Designing a minibinder against a Sphingomonas DUF1579 protein

The target is a DUF1579 domain-containing protein from an unclassified Sphingomonas, possibly a single domain of it.

Target sequence: MKPLLGRWEAEAVGPDGASTMQCTREFKPVLNGSYIQLSAVWVIGPNRQYEELALFGKGESGLIFHSYTSDGKRSNGVAASALDVDPHAIAFEADMPAGRARMVYWPAGDGAFFFAVESKTKKGWNRFMQHRYTPLPG

The starting minibinder, 82 residues long: GKLKAKPVASSGINKDAVDSVVIDLDKKDSEGFYKATIKIPGFEIEAIAQFNPKKDEFVVYAKNPSIQGLVKVPKKDLEEAN

A model of the two together, with the target as the first chain:
């Protein structure tokens, strides 16, 4: 997970078509480096935002994560392969009430990364969301 | 009641990956957002919908900070969901 460490912002067109949505992710080592914490924020209005806090750590068969979101829900997942996306991809799979999902990070060039979320279907992975994250100062 | 339509625009989410959007006009929060669902193959996303009277359309936000996306549904395209 070293390439993901730091603070990142995705640029995406906002609801009016002229502004950007604020989508941020921060990955940092916590608890003496035993875990990597994700803090993700999505601001959709002056008084409305969604937040995620997750911890990534070593499980029995590789990395696992536990995630808590501002809607009061929880999820967990396991490290997975996404060589179909990129040879340097960092990916996780999670079983959710709605189905199985894959979260994939891979290099986008110029120090940026892509982040995508995909749903499992009979035909394979269906990518329904993608953002390009660029580094933030600090 | 519940109404449904296909999205005509999106940001973050790929609108062409969306089968339909369902909006429950009877369930509105204190800030004026309606309960909604974004349906995709193999997955359903809880959502909230805000009406934009200037464009006569709903902006529908995924209620999930990992998904970070929205779709737009014209009011005129909504029809009763079964």
């Amino acid at each position: 997970m070293k390439p993901l460490l730091g603070r990142w912002e995705a640029e995406a067109v906002g609801p009016d078509g002229a502004s950007t949505m604020q989508c941020t992710r921060e990955f940092k080592p916590v608890l003496n480096g035993s875990y990597i914490q994700l803090s993700a924020v999505w601001v959709i209005g002056p008084n409305r935002q969604y937040e995620e806090l997750a911890l990534f750590g070593k499980g029995e068969s590789g990395l696992i994560f536990h995630s808590y979101t501002s809607d009061g829900k929880r999820s967990n997942g396991v490290a997975a392969s996404a060589l179909d996306v990129d040879p340097h991809a960092i990916a996780f799979e999670a079983d959710m009430p709605a189905g199985r999902a894959r979260m994939v990070y891979w290099p986008a060039g110029d120090g940026a990364f892509f982040f995508a979320v995909e749903s499992k279907t009979k035909k394979g992975w269906n990518r329904f969301m993608q953002h390009r994250y660029t580094p933030l100062p600090g | 009641g519940k109404l449904k339509a296909k999205p005509v625009a999106s940001s973050g989410i790929n609108k062409d990956a969306v089968d339909s959007v369902v909006i429950d006009l009877d369930k509105k929060d204190s800030e004026g957002f309606y309960k909604a669902t974004i349906k995709i193959p193999g997955f359903e996303i809880e959502a909230i919908a805000q009406f934009n009277p200037k464009k006569d359309e709903f902006v529908v936000y995924a209620k999930n900070p990992s998904i970070q996306g929205l779709v737009k549904v014209p009011k005129k395209d909504l029809e009763e969901a079964n």

The site on the target is mostly beta strand, with some loops. It offers nonpolar surface at Pro15, Met21, Trp42, Met96, Phe128 and Met129, and charges at Arg48, Glu52, Asp71 and Lys73. Every structure and binding outcome here comes from calculation, with no experiment behind it.

Each trial mutates the reference, the best design so far, and its mutations are carried forward only where stated. Mutated residues always belong to the binder, and the partners they touch belong to the target.

Trial 1. Gly12 makes a backbone hydrogen bond with target Gln130, and Pro65 rests on Tyr50, Glu51, Glu52 and Thr69. What happens to these loops with aspartate in place of Gly12 and arginine in place of Pro65?

Prediction: Computed binding goes down sharply, and no reliable bound structure emerges. Glycine and proline both shape loops, so either loss could be responsible.

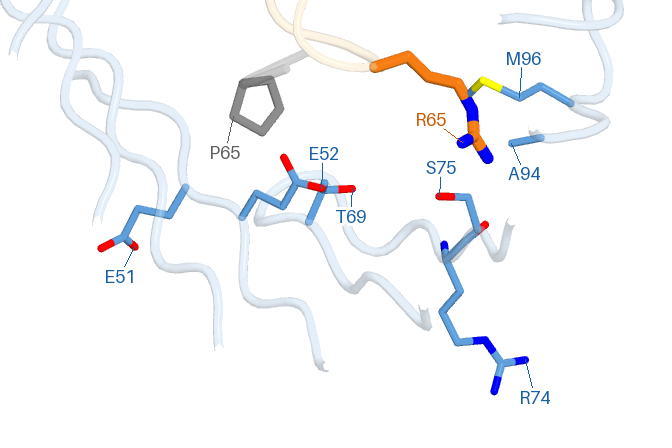
Arginine (orange) in place of Pro65 (gray), laid onto the earlier design's pose, near target Glu51, Glu52 and Thr69 (blue). Dashes in these pictures mark polar contacts in a single prediction; the text counts only contacts that most of the models share.

Trial 2. Lys63, in a loop, lies against target Tyr50. How does threonine in place of Lys63 fare?

Prediction: It ranks higher and becomes the reference. Threonine still touches Tyr50, and perhaps its short, uncharged side chain is easier to accommodate.

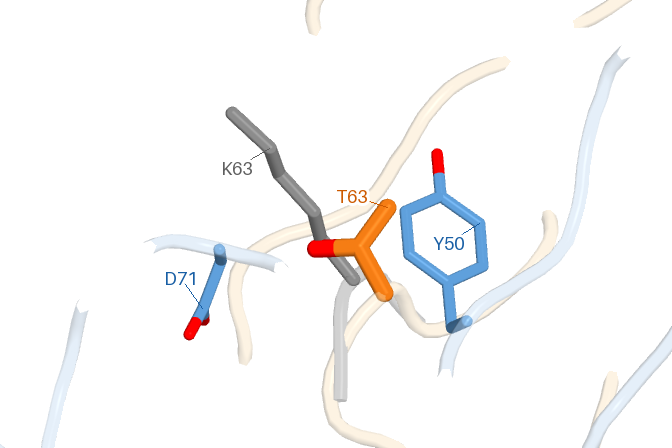
Threonine in place of Lys63, with target Tyr50 and Asp71.

Trial 3. Pro41 grazes target Ser119, Thr121 and Asn126, while Asn64 just reaches Met96. What about arginine in place of Pro41 and glutamine in place of Asn64?

Prediction: The pair is expected to hurt. The Arg41 backbone hydrogen-bonds to Ser119 and Gln64 meets Met96, but binder Leu70 leaves target Pro15. Losing proline's rigidity may contribute.

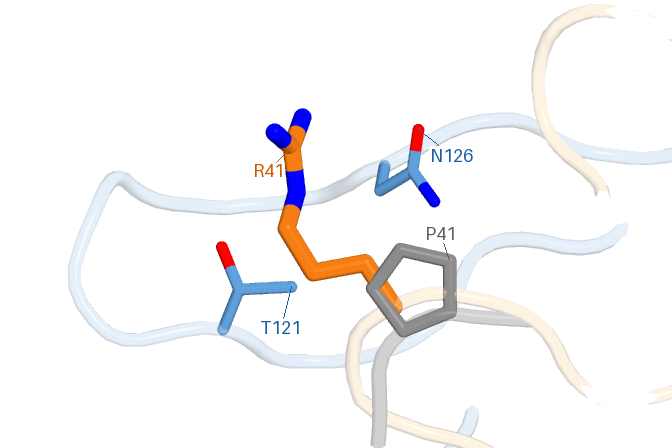
Arginine in place of Pro41, with target Thr121 and Asn126.

Trial 4. Gly12 bonds to the backbone of target Gln130, and Ile67 sits on Phe128 and Met129. What follows from valine in place of Gly12 and valine in place of Ile67?

Prediction: The ranking hardly moves. Val67 keeps both partners, while Val12 trades the hydrogen bond for contact with Ala12, Met129 and His131, possibly an even exchange.

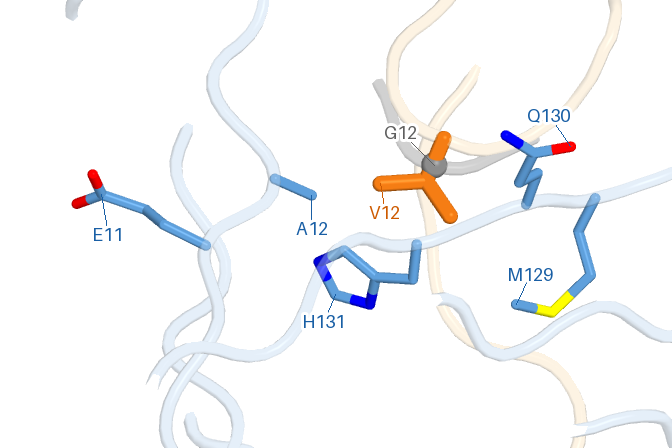
Valine in place of Gly12, with target Ala12, Met129, Gln130 and His131.

Trial 5. Phe33 touches target Ile44 and Arg48, and Phe43 covers a patch including Met96, Gly99, Ala101 and Phe128. What about methionine in place of Phe33 and tyrosine in place of Phe43?

Prediction: The calculation disfavors them. Met33 only brushes Arg48, and Tyr43 loses Gly99 and Ala101. Poorer packing at either position could explain it.

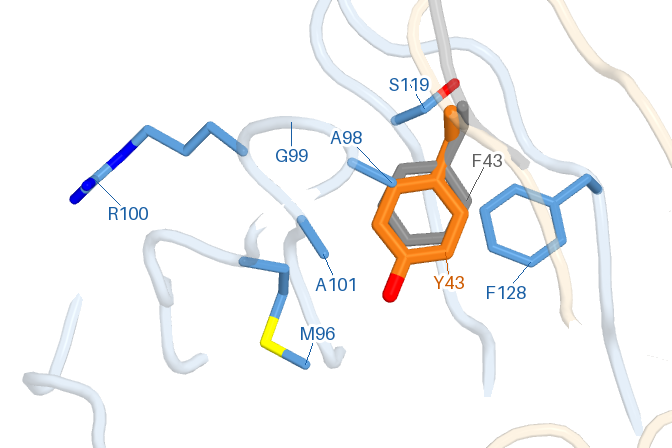
Tyrosine in place of Phe43, with target Met96, Ala98, Ser119 and Phe128.

Trial 6. On the binder's strands, Ile40 meets target Phe128, and Leu70 meets Pro15 and Met21. What comes of valine in place of Ile40 and phenylalanine in place of Leu70?

Prediction: The design is predicted to bind more tightly, and both mutations are kept. Val40 retains Phe128, while Phe70 spans Gly14, Pro15 and Met21. The broad ring may cover this target loop better, though its share cannot be separated from valine's.

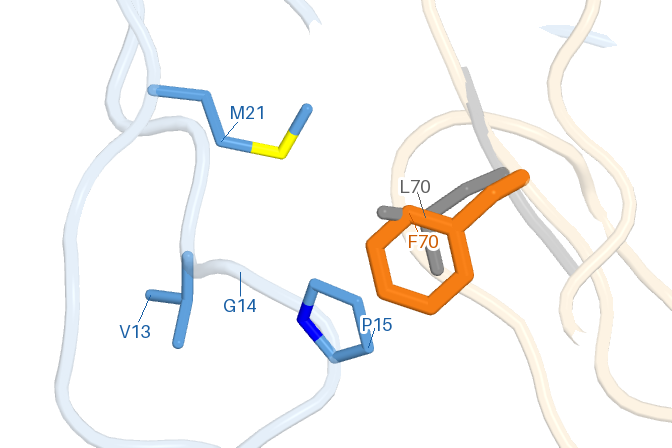
Phenylalanine in place of Leu70, with target Gly14, Pro15 and Met21.

Trial 7. Asn14 leans on target Phe128, and their backbones share a hydrogen bond. What does aspartate in place of Asn14 do?

Prediction: Computed binding stays about level. Both contacts survive, presumably because neither needs the side-chain amide.

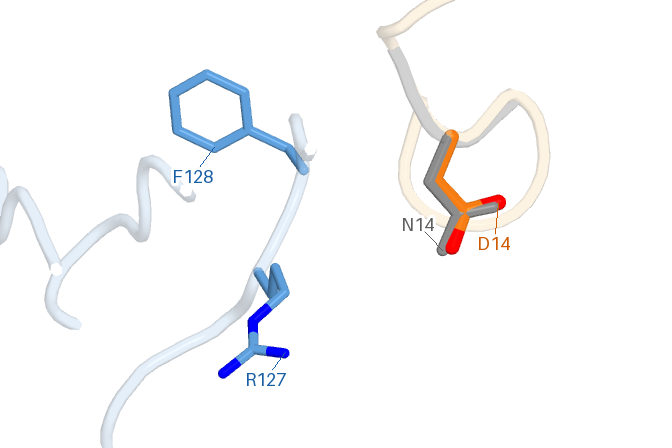
Aspartate in place of Asn14, with target Arg127 and Phe128.

Trial 8. Thr37, on a strand, has no lasting contact with the target. What about isoleucine in place of Thr37?

Prediction: It ranks about the same, probably because isoleucine finds no partner either.

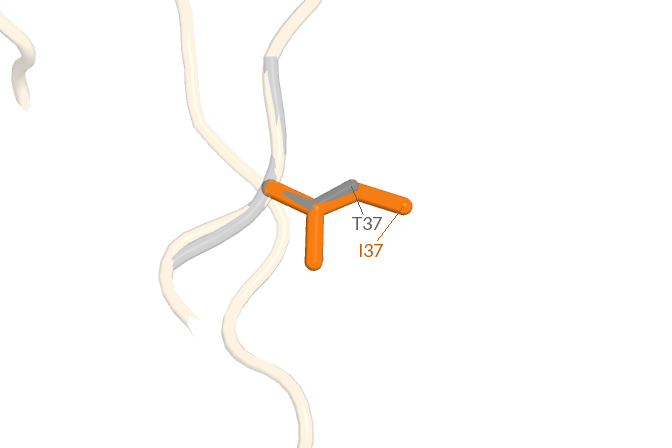
Isoleucine in place of Thr37, with no target residue near enough to draw.

Trial 9. Ile67 now touches target Val117, Phe128 and Met129. How does valine in place of Ile67 fare alone?

Prediction: The ranking is essentially unchanged. Valine gives up only Val117, suggesting that this contact is dispensable.

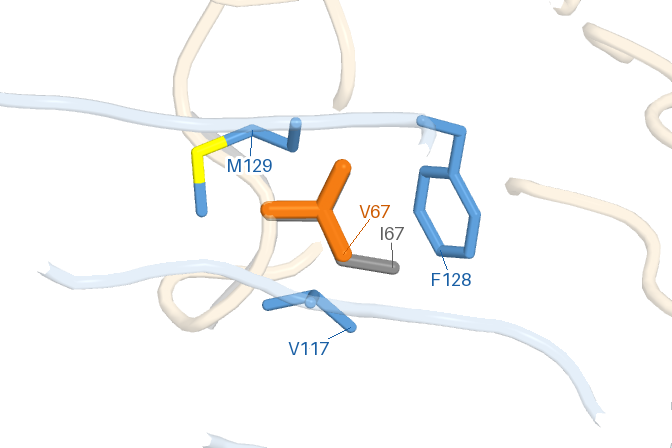
Valine in place of Ile67, with target Val117, Phe128 and Met129.

Trial 10. Glu46, on a strand, forms a salt bridge with target Lys73 but lies near the like charge of Asp71. Ile48 rests on target Arg48. Gln68, in a loop, touches Cys23 and Trp42 and hydrogen-bonds to His131 and Tyr133. What happens with arginine in place of Glu46, valine in place of Ile48 and proline in place of Gln68?

Prediction: Computed binding goes up, and all three enter the reference. Arg46 forms a salt bridge with Asp71, hydrogen-bonds to Thr69 and lies along Lys73. Pro68 loses the Tyr133 bond but adds packing against Met129 and His131, while Val48 makes only glancing contact. Turning repulsion into attraction plausibly helps, as may a stiffer loop, but no mutation is isolated.

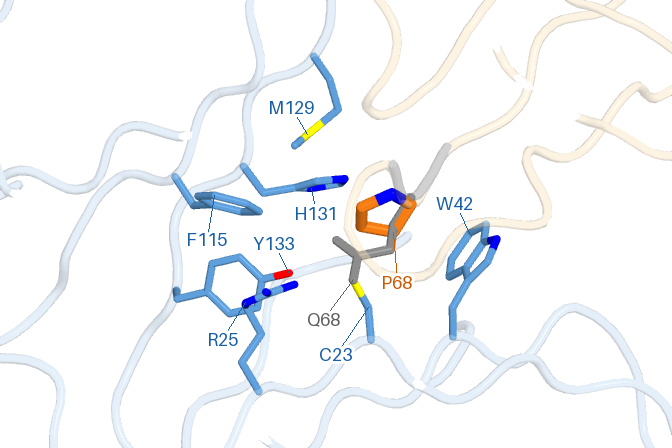
Proline in place of Gln68, with target Cys23, Trp42, Met129 and His131.

Trial 11. Ile67 still sits among target Val117, Phe128 and Met129. What about tyrosine in place of Ile67?

Prediction: It ranks lower. Tyrosine keeps those partners, but binder Arg46 and Pro65 both lose target Thr69. Since valine is tolerated, the larger ring may be displacing its neighbors.

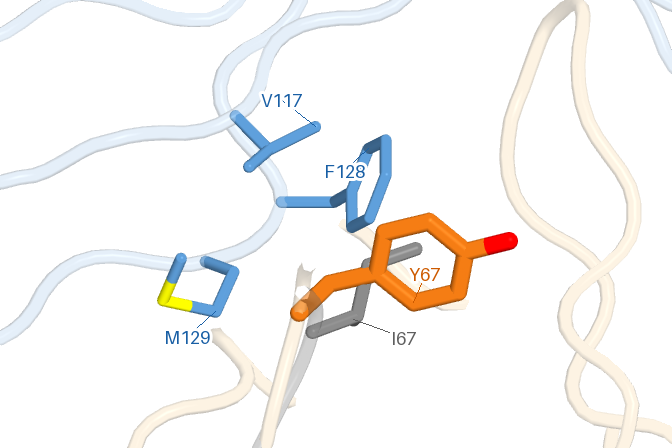
Tyrosine in place of Ile67, with target Val117, Phe128 and Met129.

Trial 12. Ile13 skims target Phe128 and Met129, Phe33 contacts Ile44 and Arg48, and Tyr61 lies on Met21 and Ile44. What follows from threonine in place of Ile13, leucine in place of Phe33 and glutamate in place of Tyr61?

Prediction: The combination is expected to hurt badly, and the binder cannot be placed with confidence. A charge against nonpolar Met21 and Ile44 is one suspect among the three changes.

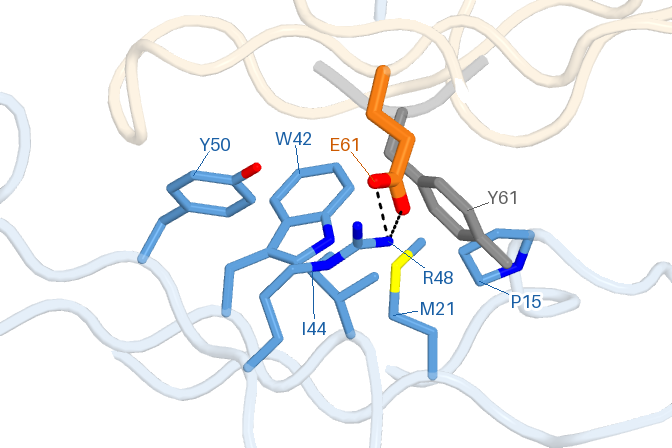
Glutamate in place of Tyr61, with target Met21, Trp42 and Ile44.

Trial 13. Val40 touches target Phe128, and Arg46 engages Thr69, Asp71 and Lys73. What about leucine in place of Val40 and tyrosine in place of Arg46?

Prediction: The design is predicted to bind more weakly. Leu40 keeps Phe128, and Tyr46 settles against Lys73, Pro97 and Ala98, which may not repay the lost salt bridge and hydrogen bond.

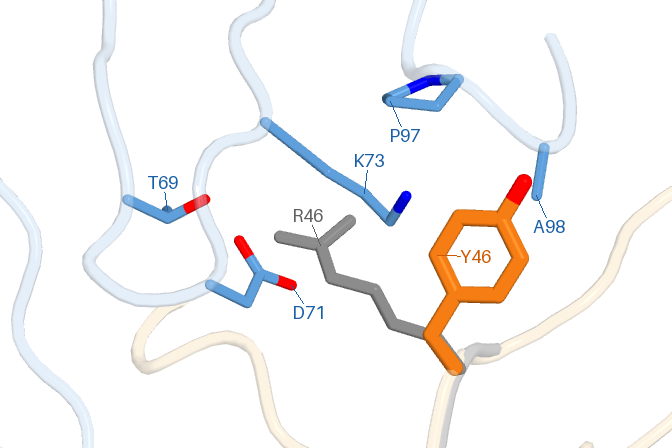
Tyrosine in place of Arg46, with target Asp71, Lys73, Pro97 and Ala98.

Trial 14. Along one strand, Ile45 meets target Phe128, Arg46 pairs with Asp71, and Val48 grazes Ile44, Arg48 and Tyr50. What comes of valine in place of Ile45, glutamate in place of Arg46 and isoleucine in place of Val48?

Prediction: Computed binding goes down, although Val45 keeps Phe128 and Ile48 fits against target Arg48 and Tyr50. Glu46 pairs with Lys73 but again faces Asp71, a likely cost.

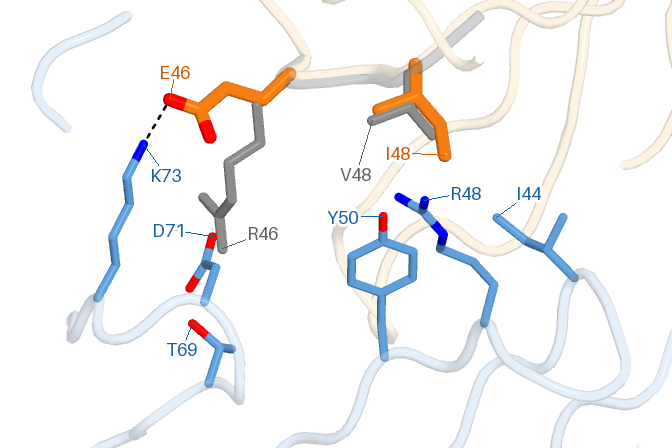
Glutamate in place of Arg46 and isoleucine in place of Val48, with target Arg48, Tyr50, Asp71 and Lys73.

Trial 15. Asp29, in a loop, forms a salt bridge with target Arg48. What does asparagine in place of Asp29 do?

Prediction: It ranks far lower. Asn29 scarcely reaches Arg48, and binder Gly12 and Phe33 lose target Gln130 and Ile44, respectively. With side-chain size nearly unchanged, the missing charge is the likely cause.

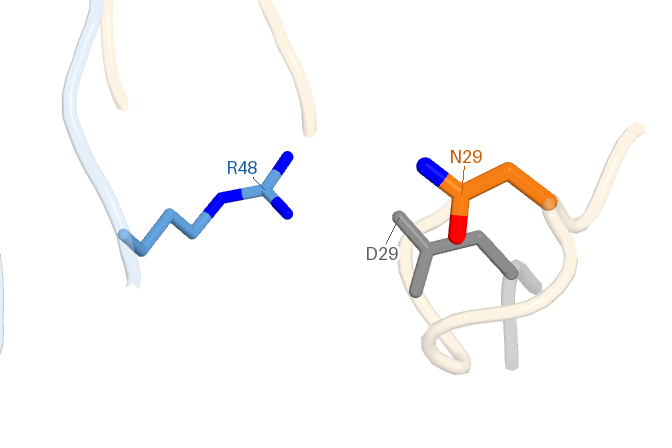
Asparagine in place of Asp29, with target Arg48.

Trial 16. Arg46 pairs with target Asp71, Thr63 touches Tyr50, and Phe70 covers Gly14, Pro15 and Met21. What about glutamate in place of Arg46, leucine in place of Thr63 and serine in place of Phe70?

Prediction: The calculation strongly disfavors the set. Glu46 brings like charges together, Ser70 loses steady contact, and Leu63 puts more bulk beside Tyr50. Any of these could contribute.

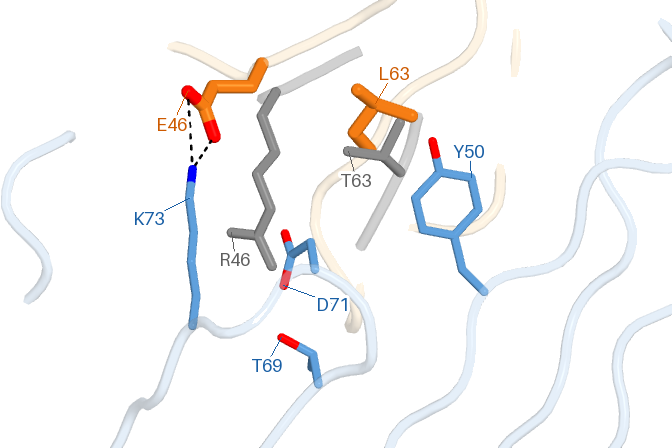
Glutamate in place of Arg46 and leucine in place of Thr63, with target Tyr50, Asp71 and Lys73.

Trial 17. Thr63 rests on target Tyr50. How does leucine in place of Thr63 fare alone?

Prediction: It is predicted to bind far more weakly. Leucine still touches Tyr50, but binder Arg46 and Gly12 lose their hydrogen bonds to target Thr69 and Gln130. Since lysine also ranks below threonine, space here may be limited.

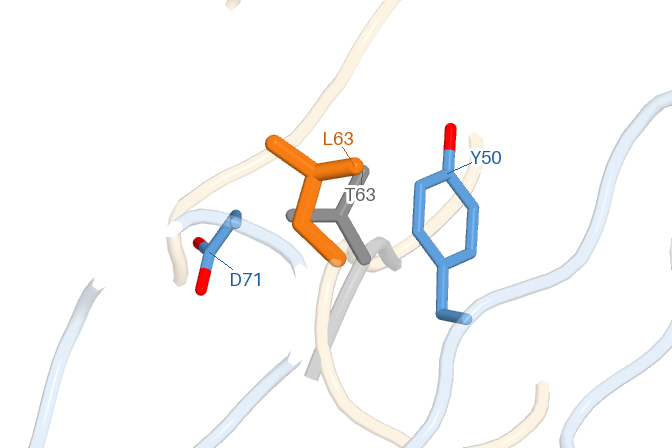
Leucine in place of Thr63, with target Tyr50 and Asp71.

Trial 18. Glu44 shares a backbone hydrogen bond with target Ala98, and Gly69 brushes Trp42. What happens with lysine in place of Glu44 and tryptophan in place of Gly69?

Prediction: The pair ranks lower. Trp69 reaches Phe128 and Met129, but the backbone bonds from binder positions 12, 14 and 44 disappear. The large ring may push the backbones apart, though lysine could share the blame.

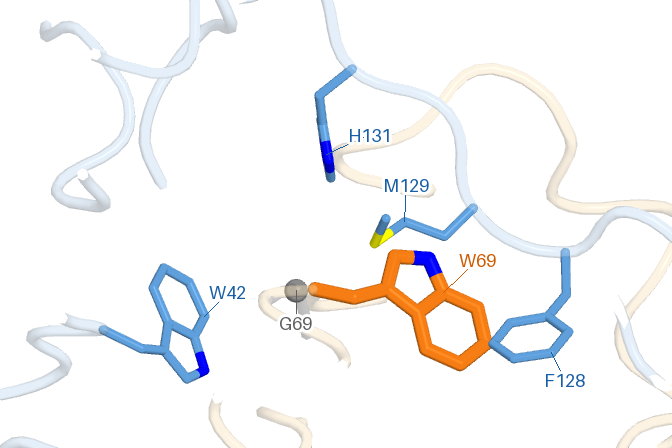
Tryptophan in place of Gly69, with target Trp42, Phe128 and Met129.

Trial 19. Gly12 bonds to the backbone of target Gln130, and Glu31 forms a salt bridge with Arg48. What about tyrosine in place of Gly12 and glutamine in place of Glu31?

Prediction: Together they are expected to hurt. Tyr12 keeps the backbone bond and adds contacts with Glu11, Ala12, Val13 and His131, while Gln31 hydrogen-bonds to Asn47 and Arg48. The lost charge pair may outweigh these gains.

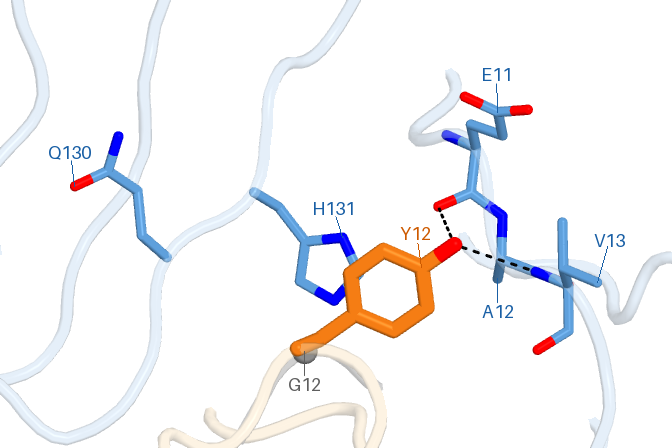
Tyrosine in place of Gly12, with target Glu11, Ala12, Val13 and Gln130.

The best design is the one from trial 10, which ranks far higher than the start. It carries Val40, Arg46, Val48, Thr63, Pro68 and Phe70.

Final sequence: GKLKAKPVASSGINKDAVDSVVIDLDKKDSEGFYKATIKVPGFEIRAVAQFNPKKDEFVVYATNPSIPGFVKVPKKDLEEAN

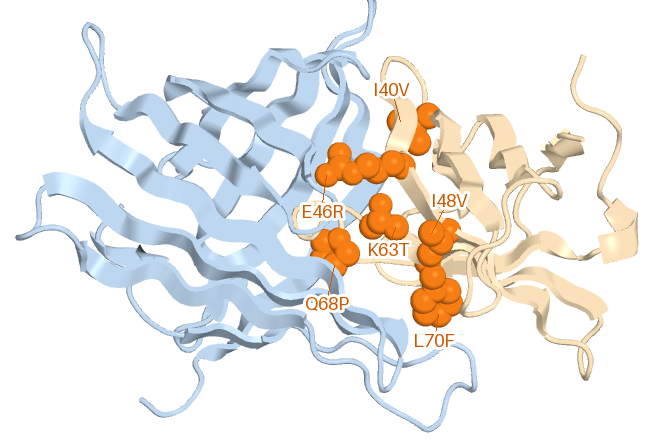
The final complex, with the target pale blue, the binder pale orange and the side chains that differ from the start as orange spheres.

What does this target want from a binder? The predictions favor matched charges: an acid at binder position 29, and probably 31, facing target Arg48, and arginine at 46 facing target Asp71. They favor compact threonine at 63 against target Tyr50, and isoleucine or valine at 67 against target Phe128 and Met129. With less certainty, since these were changed only in combination, they favor phenylalanines at 33, 43 and 70, tyrosine at 61 and prolines at 65 and 68. Backbone hydrogen bonds from positions 12, 14 and 44 also support the modelled interface.

The predictions disfavor neutralizing binder Asp29 and placing bulkier side chains at 63 or 67. They also hint against an acid at 46 or 61 and a large ring at 69. A new contact appears to be worth little if it costs a salt bridge or the pairing of the backbones.